The starting design is a 73-residue helical minibinder aimed at an archaeal heme NO-binding domain-containing protein. All structures and binding effects here are computed, not measured.

Target: MVSGSALRYMADFVEEKKGAFGREEFTKKVNEKNVIVPRIDSIDPDDEFSPGYFERILDASAHVLREDSLVNQLGFNYGKRFSSIGMRLFSPFERNERIVISICQDIKKYAPTFNVTYETLSDKKFVIRISNIKSKEHSLFLSGYLEALFKKIQKKIIKVEEDSEGAKKIVIKFL

Starting design: RLLWDELTPEEQEVIREIQRENGGEVDADAFLAAAARELKQSRPAITRSILRRFRPRVSDPAHIAEVDRLLAQ

The two are predicted to dock like this:
């Protein structure tokens, strides 16, 4: 489930980058296949919405933003603001596998349709694999989202790769 | 002009509830199913008002027939 505040933030980002006309274009795109829904600035920020509606809002955002770099930046700013992993302090004694599990859980929370698995290579090296990514726009958003997550994990070595099939491979190396 | 902008605050609250029940997306089929339920409950007058505002925006003959059927109750 995704909060109304998160969806309202996405609309605010579109207006910040593309102005009031961009916000109106976004609204028209959201309503294109929805007969009657509130304007995004009129939804309750505490309401929870489906992943399908999140994808509608993301698609509308990407349509108006028109630039891959802006979709990625939206994902980064979203991750900074709404990712639960960034609000958690990890103890120096926390097992590395617990940190990896927490990252996987955070990704599944906002995108439950993704296939998210992890593999332990050693006590300091792990791989997360993410597949079933629905669109190019969601992949760009996810890349920015992951960048924000990994900046919040201080003193850790994290590497992200994308394979030729669009699936993401995250190689995590702890110090 | 969006239908949402033509609604009263009371009508808007009904639409928020319908949206919440549907997880965010409300197409014509979902809206008409929800309206049918609302007509049988405590808010038939507000629901009829929303349906009257919706009626001129409908072009699908099946949806037109359903709106007209609901308003005839």
């Amino acid at each position: 489930m995704v909060s109304g505040s998160a969806l309202r933030y996405m609309a605010d980002f579109v207006e910040e980058k593309k102005g009031a006309f961009g916000r109106e274009e976004f609204t028209k795109k959201v309503n294109e296949k929805n007969v009657i829904v509130p304007r995004i600035d009129s939804i309750d920020p505490d309401d929870e919405f489906s992943p399908g509606y999140f994808e509608r809002i993301l698609d509308a955002s990407a349509h108006v933003l028109r630039e891959d770099s802006l979709v990625n930046q939206l994902g980064f700013n979203y991750g900074k603001r709404f990712s639960s992993i960034g609000m958690r302090l990890f103890s120096p004694f926390e097992r590395n596998e617990r940190i990896v599990i927490s990252i996987c859980q955070d990704i599944k929370k906002y995108a439950p349709t993704f296939n998210v698995t992890y593999e332990t290579l050693s006590d300091k090296k792990f791989v997360i694999r993410i597949s079933n990514i629905k669109s190019k726009e969601h992949s760009l958003f996810l890349s920015g989202y992951l960048e924000a997550l990994f900046k919040k994990i201080q003193k850790k070595i994290i590497k992200v790769e994308e394979d030729s099939e669009g699936a993401k491979k995250i190689v995590i190396k702890f110090l | 002009r969006l239908l949402w902008d033509e609604l009263t605050p009371e009508e808007q609250e009904v639409i928020r509830e319908i949206q919440r029940e549907n997880g965010g997306e409300v197409d014509a089929d979902a809206f008409l199913a929800a309206a049918a339920r609302e007509l049988k409950q405590s808010r038939p007058a507000i629901t009829r008002s929303i349906l009257r505002r919706f009626r001129p925006r409908v072009s699908d003959p099946a949806h037109i027939a359903e709106v007209d059927r609901l308003l005839a109750q």

The binder sits over a target loop running from N34 to R39. Its N-terminal loop meets target N31 and R39, its first helix reaches target S42, D47 and F49, and the next loop lies along target S50, Y53 and R56. Each trial edits the parent, the best design so far. Residues belong to the binder unless marked as the target's.

Problem: Does L3F+E25L make the binder–target association less stable?

Solution: No, it is predicted to become more stable, and this variant becomes the parent. Loop residue 3 still packs on target I36. E25 gives up a salt bridge to target R56, but leucine keeps touching target Y53 and R56 and adds target V35 and G52. The backbone hydrogen bonding of V26 moves from target N34 and V35 to I36. Broader nonpolar packing may outweigh the lost charge pair, though neither edit is tested alone.

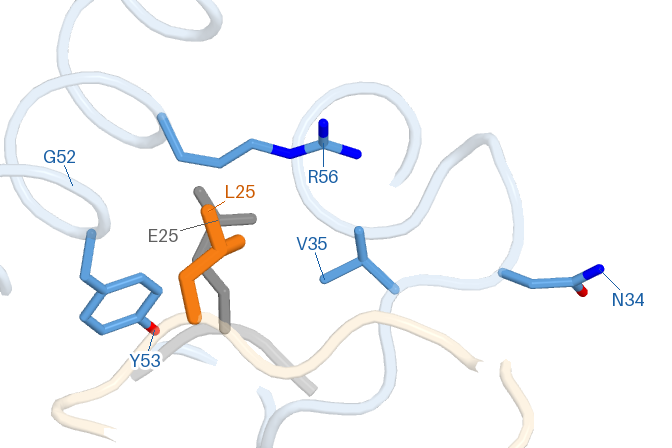
E25L beside target V35, G52, Y53 and R56, with the old side chain gray, the new one orange and target residues blue. Only one of the repeated predictions is pictured each time, with dashes for its possible hydrogen bonds; a bond that most other predictions lack is treated as absent in the text.

Problem: What happens to affinity when W4F+F31W is introduced?

Solution: Predicted affinity falls sharply, and no reliable binding pose emerges. In the parent, loop residue W4 covers target P38, R39 and S42, while F31 in helix 2 rests on target I36. Shrinking one ring and enlarging the other may spoil both fits.

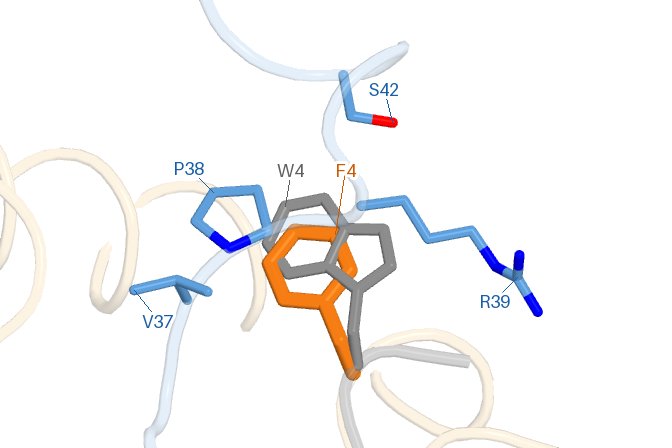
W4F, laid onto the parent's pose, near target P38, R39 and S42.

Problem: Does R16G+G24M weaken or strengthen the association?

Solution: It greatly weakens the predicted association, leaving the binder's placement uncertain. Glycine removes the R16 hydrogen bond to the target S42 backbone and tends to loosen helices. Methionine may crowd the loop where G24 only grazes target V37, F49 and Y53.

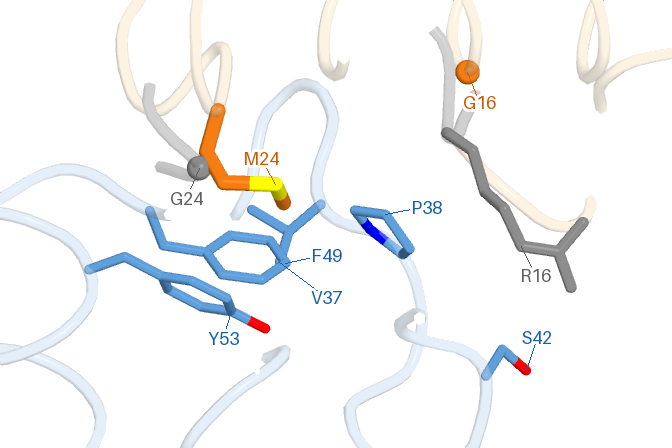
G24M and R16G with target V37, S42, F49 and Y53.

Problem: Is L2F+N22H+F31L a good or bad idea for binding?

Solution: A bad idea, with a steep predicted drop and no dependable pose. L2 fits against target T27, N31 and R39, where a ring may be awkward, and leucine at 31 offers target I36 less surface. N22, in helix 1, has no lasting target contact to lose.

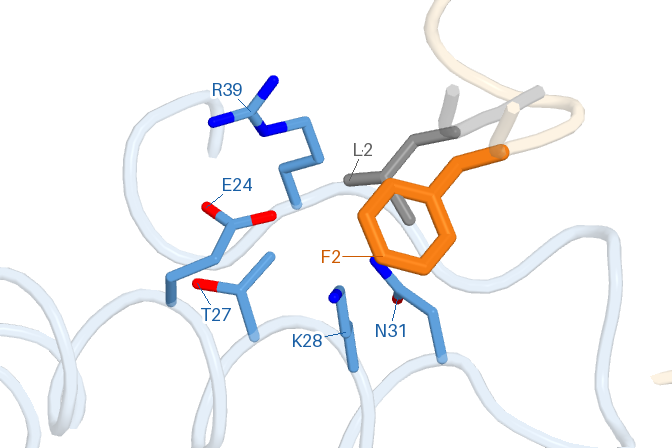
L2F near target T27, N31 and R39.

Problem: Does D5E+G23L+F54L make the association less stable?

Solution: Yes, much less stable in the prediction, which settles on no clear pose. Glutamate keeps the charge that pairs D5 with target R39 but lengthens its reach. Leucine may strain the loop where G23 hydrogen-bonds to target S50, and F54L removes a helix 3 ring from target I36.

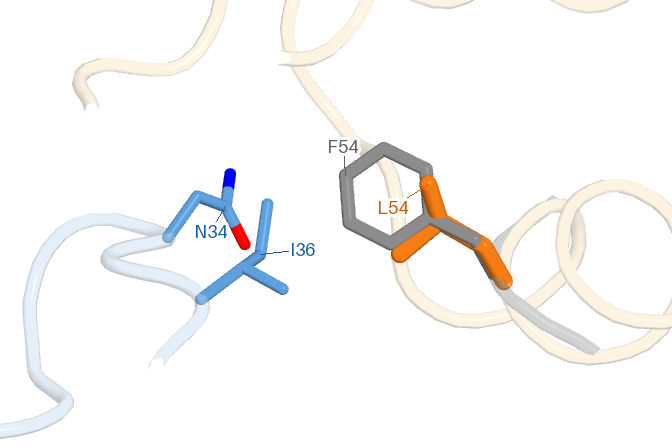
F54L, laid onto the parent's pose, beside target N34 and I36.

Problem: How does affinity respond to L2A+V26F+R57K?

Solution: Predicted affinity plunges, and the docking becomes uncertain. Alanine trims the side chain lying on target T27, N31 and R39. A ring at 26 could disrupt the loop's backbone pairing with target I36. R57, in helix 3, only brushes target N34.

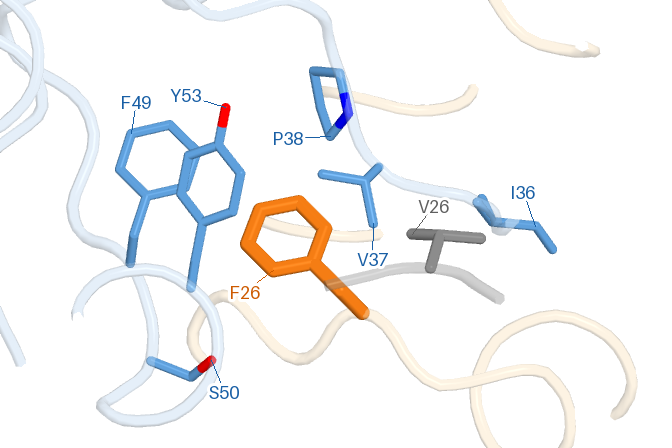
V26F among target I36, V37, F49 and Y53.

Problem: Does Q19F+G24F weaken or strengthen the association?

Solution: It weakens the modelled association substantially. In helix 1, F19 packs on target I36 and P38 but loses glutamine's hydrogen bond to target Y53 and its contact with target F49. F24 reaches both of those target rings, yet the pose shifts, separating L2 from target T27, F3 from target I36 and I15 from target V37. The added bulk seems to displace the binder.

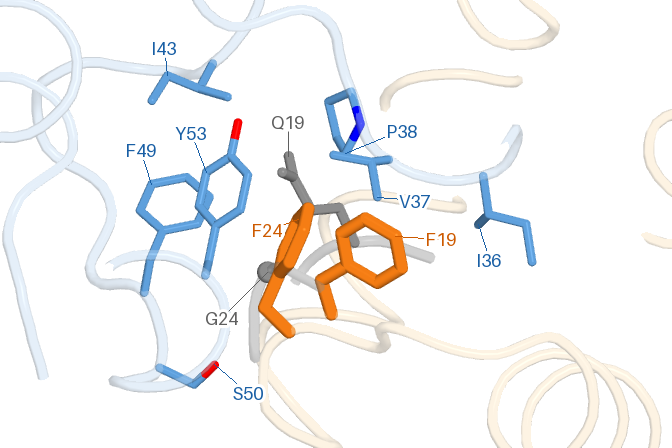
Q19F and G24F with target I36, P38, F49 and Y53.

Problem: Is G23Y+L25I+A28L a good or bad idea for binding?

Solution: A bad one, as predicted binding drops heavily. Y23 keeps the hydrogen bonds to target S50 and adds packing on target M1, E48 and F49. However, I25, branched closer to the backbone, loses leucine's close packing, and Q19 loses its bond to target Y53. In helix 2, A28's backbone bond to target N34 gives way to a glancing contact. These losses apparently outweigh the gains.

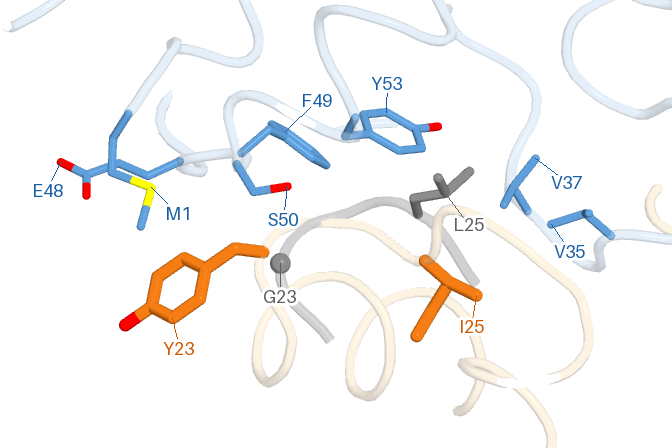
G23Y and L25I with target M1, V35, E48, F49, S50 and Y53.

Problem: Does L2I+W4Y+F31L make the association less stable?

Solution: Yes, predicted stability falls a long way, with no trustworthy pose. Isoleucine reshapes the contact with target T27, N31 and R39. The other edits shrink the side chains on target P38 and I36, so reduced aromatic coverage is a plausible cause.

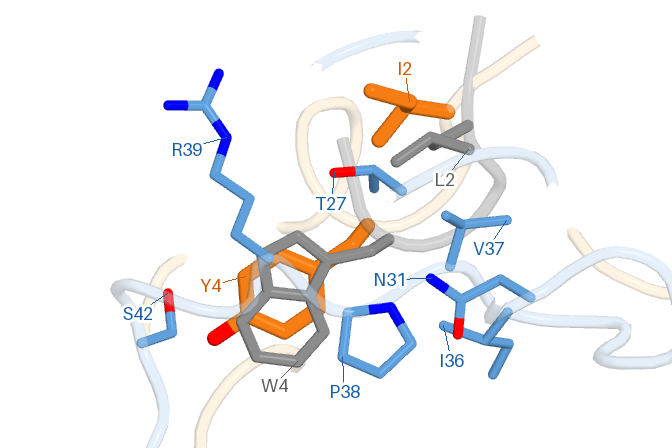
W4Y and L2I with target T27, N31, P38, R39 and S42.

Problem: What happens to affinity with L2W+F31W?

Solution: Computed affinity falls steeply, and the binder finds no definite position. Tryptophan may be too large beside target T27 and N31, against target I36, or both.

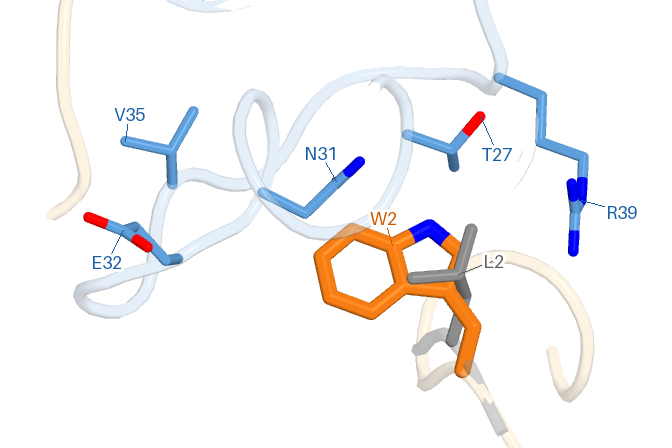
L2W, laid onto the parent's pose, near target T27, N31 and R39.

Problem: Does R20I+G24D+F31T weaken or strengthen the association?

Solution: It severely weakens the predicted association and leaves the pose unresolved. Isoleucine cannot keep the salt bridge from helix 1 to target D47. Aspartate puts a charge near target F49 and Y53, and threonine strips the ring from target I36. Any of these could contribute.

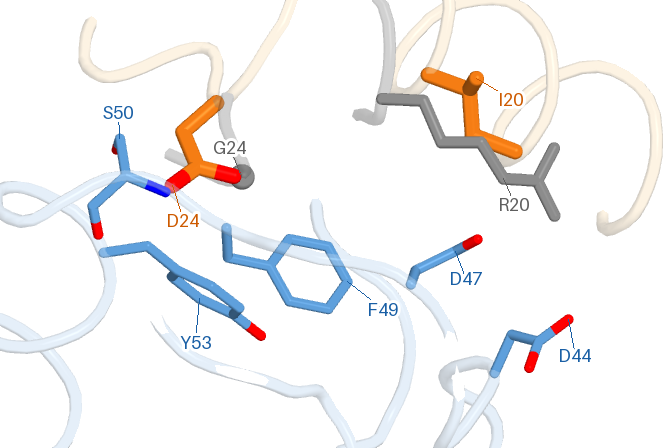
G24D and R20I, laid onto the parent's pose, with target D47, F49 and Y53.

Problem: Is V26I+R57Y a good or bad idea for binding?

Solution: Bad, by a wide predicted margin. I26 keeps its backbone bond to target I36 and adds packing there, while Y57 still just skims target N34. L2 loses target T27 and I15 loses target V37, but such small changes do not readily explain the drop.

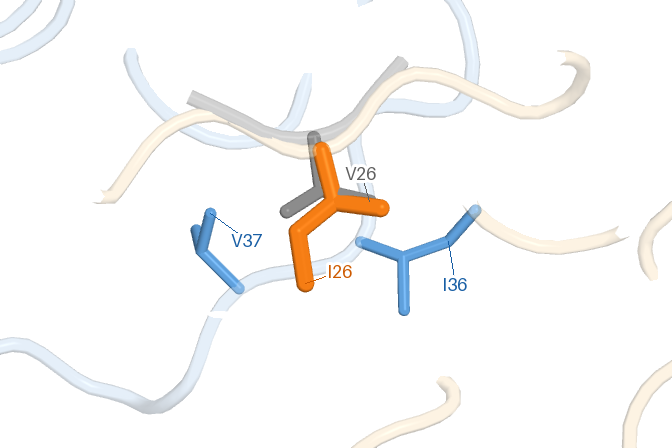
V26I beside target I36 and V37.

Problem: Does D5F+F54W make the association less stable?

Solution: Yes, it is predicted to be far less stable, without a convincing pose. Phenylalanine cannot form the salt bridge to target R39, and tryptophan may overfill the space beside target I36.

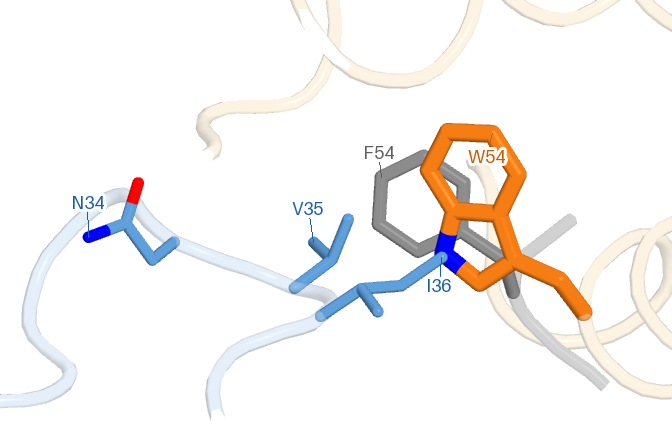
F54W beside target N34, V35 and I36.

Problem: What happens to affinity when L2I+R20K+A28L is introduced?

Solution: Predicted affinity rises, and this variant becomes the parent. I2 keeps target T27 and N31 but releases target R39. K20 preserves the packing and salt bridge with target D47. L28 trades a backbone bond for packing on target N34, and V26 gains target V37. The extra packing may help, though no edit can claim the credit alone. L2I and A28L each appeared earlier in a much poorer variant, so the accompanying edits matter.

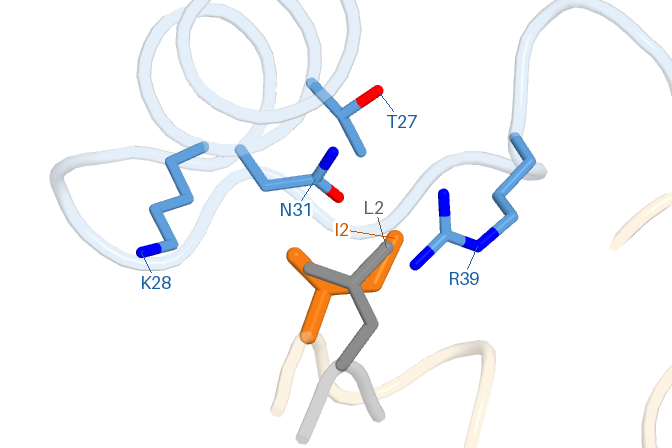
L2I near target T27, N31 and R39.

Problem: Does Q19F+L25M weaken or strengthen the association?

Solution: It weakens the predicted association greatly. F19 packs on target V37, P38, F49 and Y53 but cannot hydrogen-bond to the tyrosine. Flexible M25 holds none of leucine's contacts, and I15 and V26 both leave target V37. I2 regains target R39, which seems poor compensation.

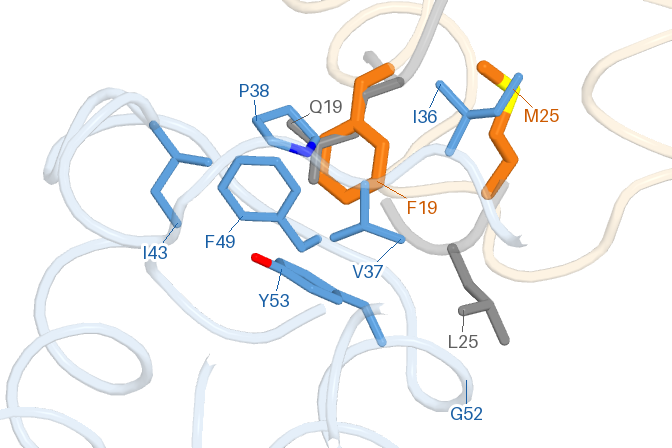
Q19F and L25M with target V37, P38, F49, G52 and Y53.

Problem: Is R1A+I2M+K20P a good or bad idea for binding?

Solution: A bad idea, with far weaker predicted binding and no secure pose. Alanine and proline remove the salt bridges to target E24 and D47, and proline may also distort helix 1. Methionine changes the shape resting on target T27 and N31.

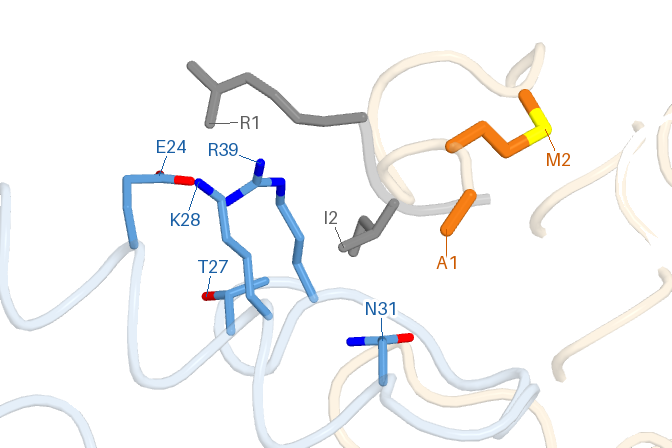
I2M and R1A, laid onto the parent's pose, with target E24, T27 and N31.

Problem: Does W4A+Q19L+G24P make the association less stable?

Solution: Yes, predicted stability drops sharply, and the pose is uncertain. Alanine removes the ring covering target P38, R39 and S42, leucine cannot hydrogen-bond to target Y53, and proline may force the loop out of shape.

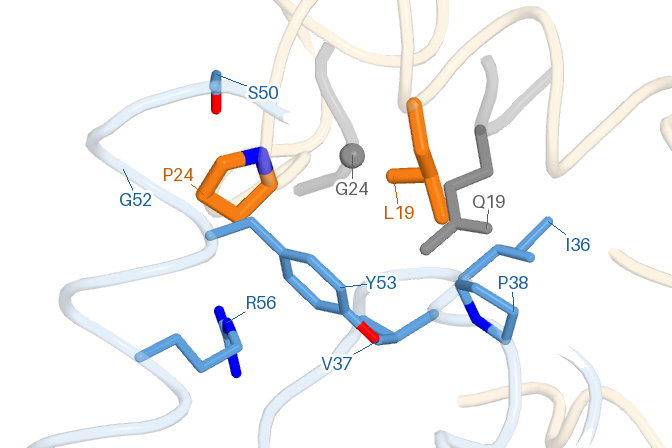
Q19L and G24P with target V37, P38, S50 and Y53.

The best design overall carries L2I+L3F+R20K+E25L+A28L. It is predicted to bind far better than the start, with a confidently modelled interface.

Final design: RIFWDELTPEEQEVIREIQKENGGLVDLDAFLAAAARELKQSRPAITRSILRRFRPRVSDPAHIAEVDRLLAQ

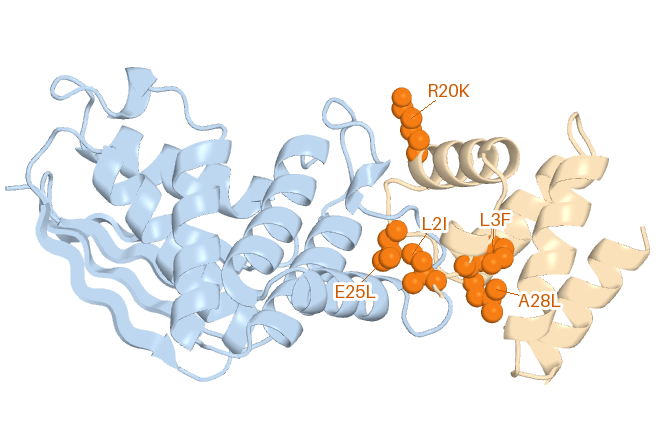
The final complex, with the target pale blue, the binder pale orange and the side chains that differ from the start as orange spheres.

The predictions favor a nonpolar grip on the target loop: F3, I15, F31 and F54 around target I36, V26 on target V37, W4 over target P38, and L28 against target N34. Leucine suits position 25, facing target V35, G52, Y53 and R56, while a medium branched side chain at 2 suits target T27 and N31.

They also favor keeping the polar anchors: glutamine at 19 for target Y53, R16 for the target S42 backbone, positive charges at 1 and 20 for target E24 and D47, aspartate at 5 for target R39, and backbone bonds from 23 and 26 to target S50 and I36.

They disfavor variants that resize the rings at 4, 31 or 54, replace the glycines at 23 or 24, enlarge V26, or make position 19 nonpolar. Because every trial combines edits, these preferences are inferences, not isolated effects.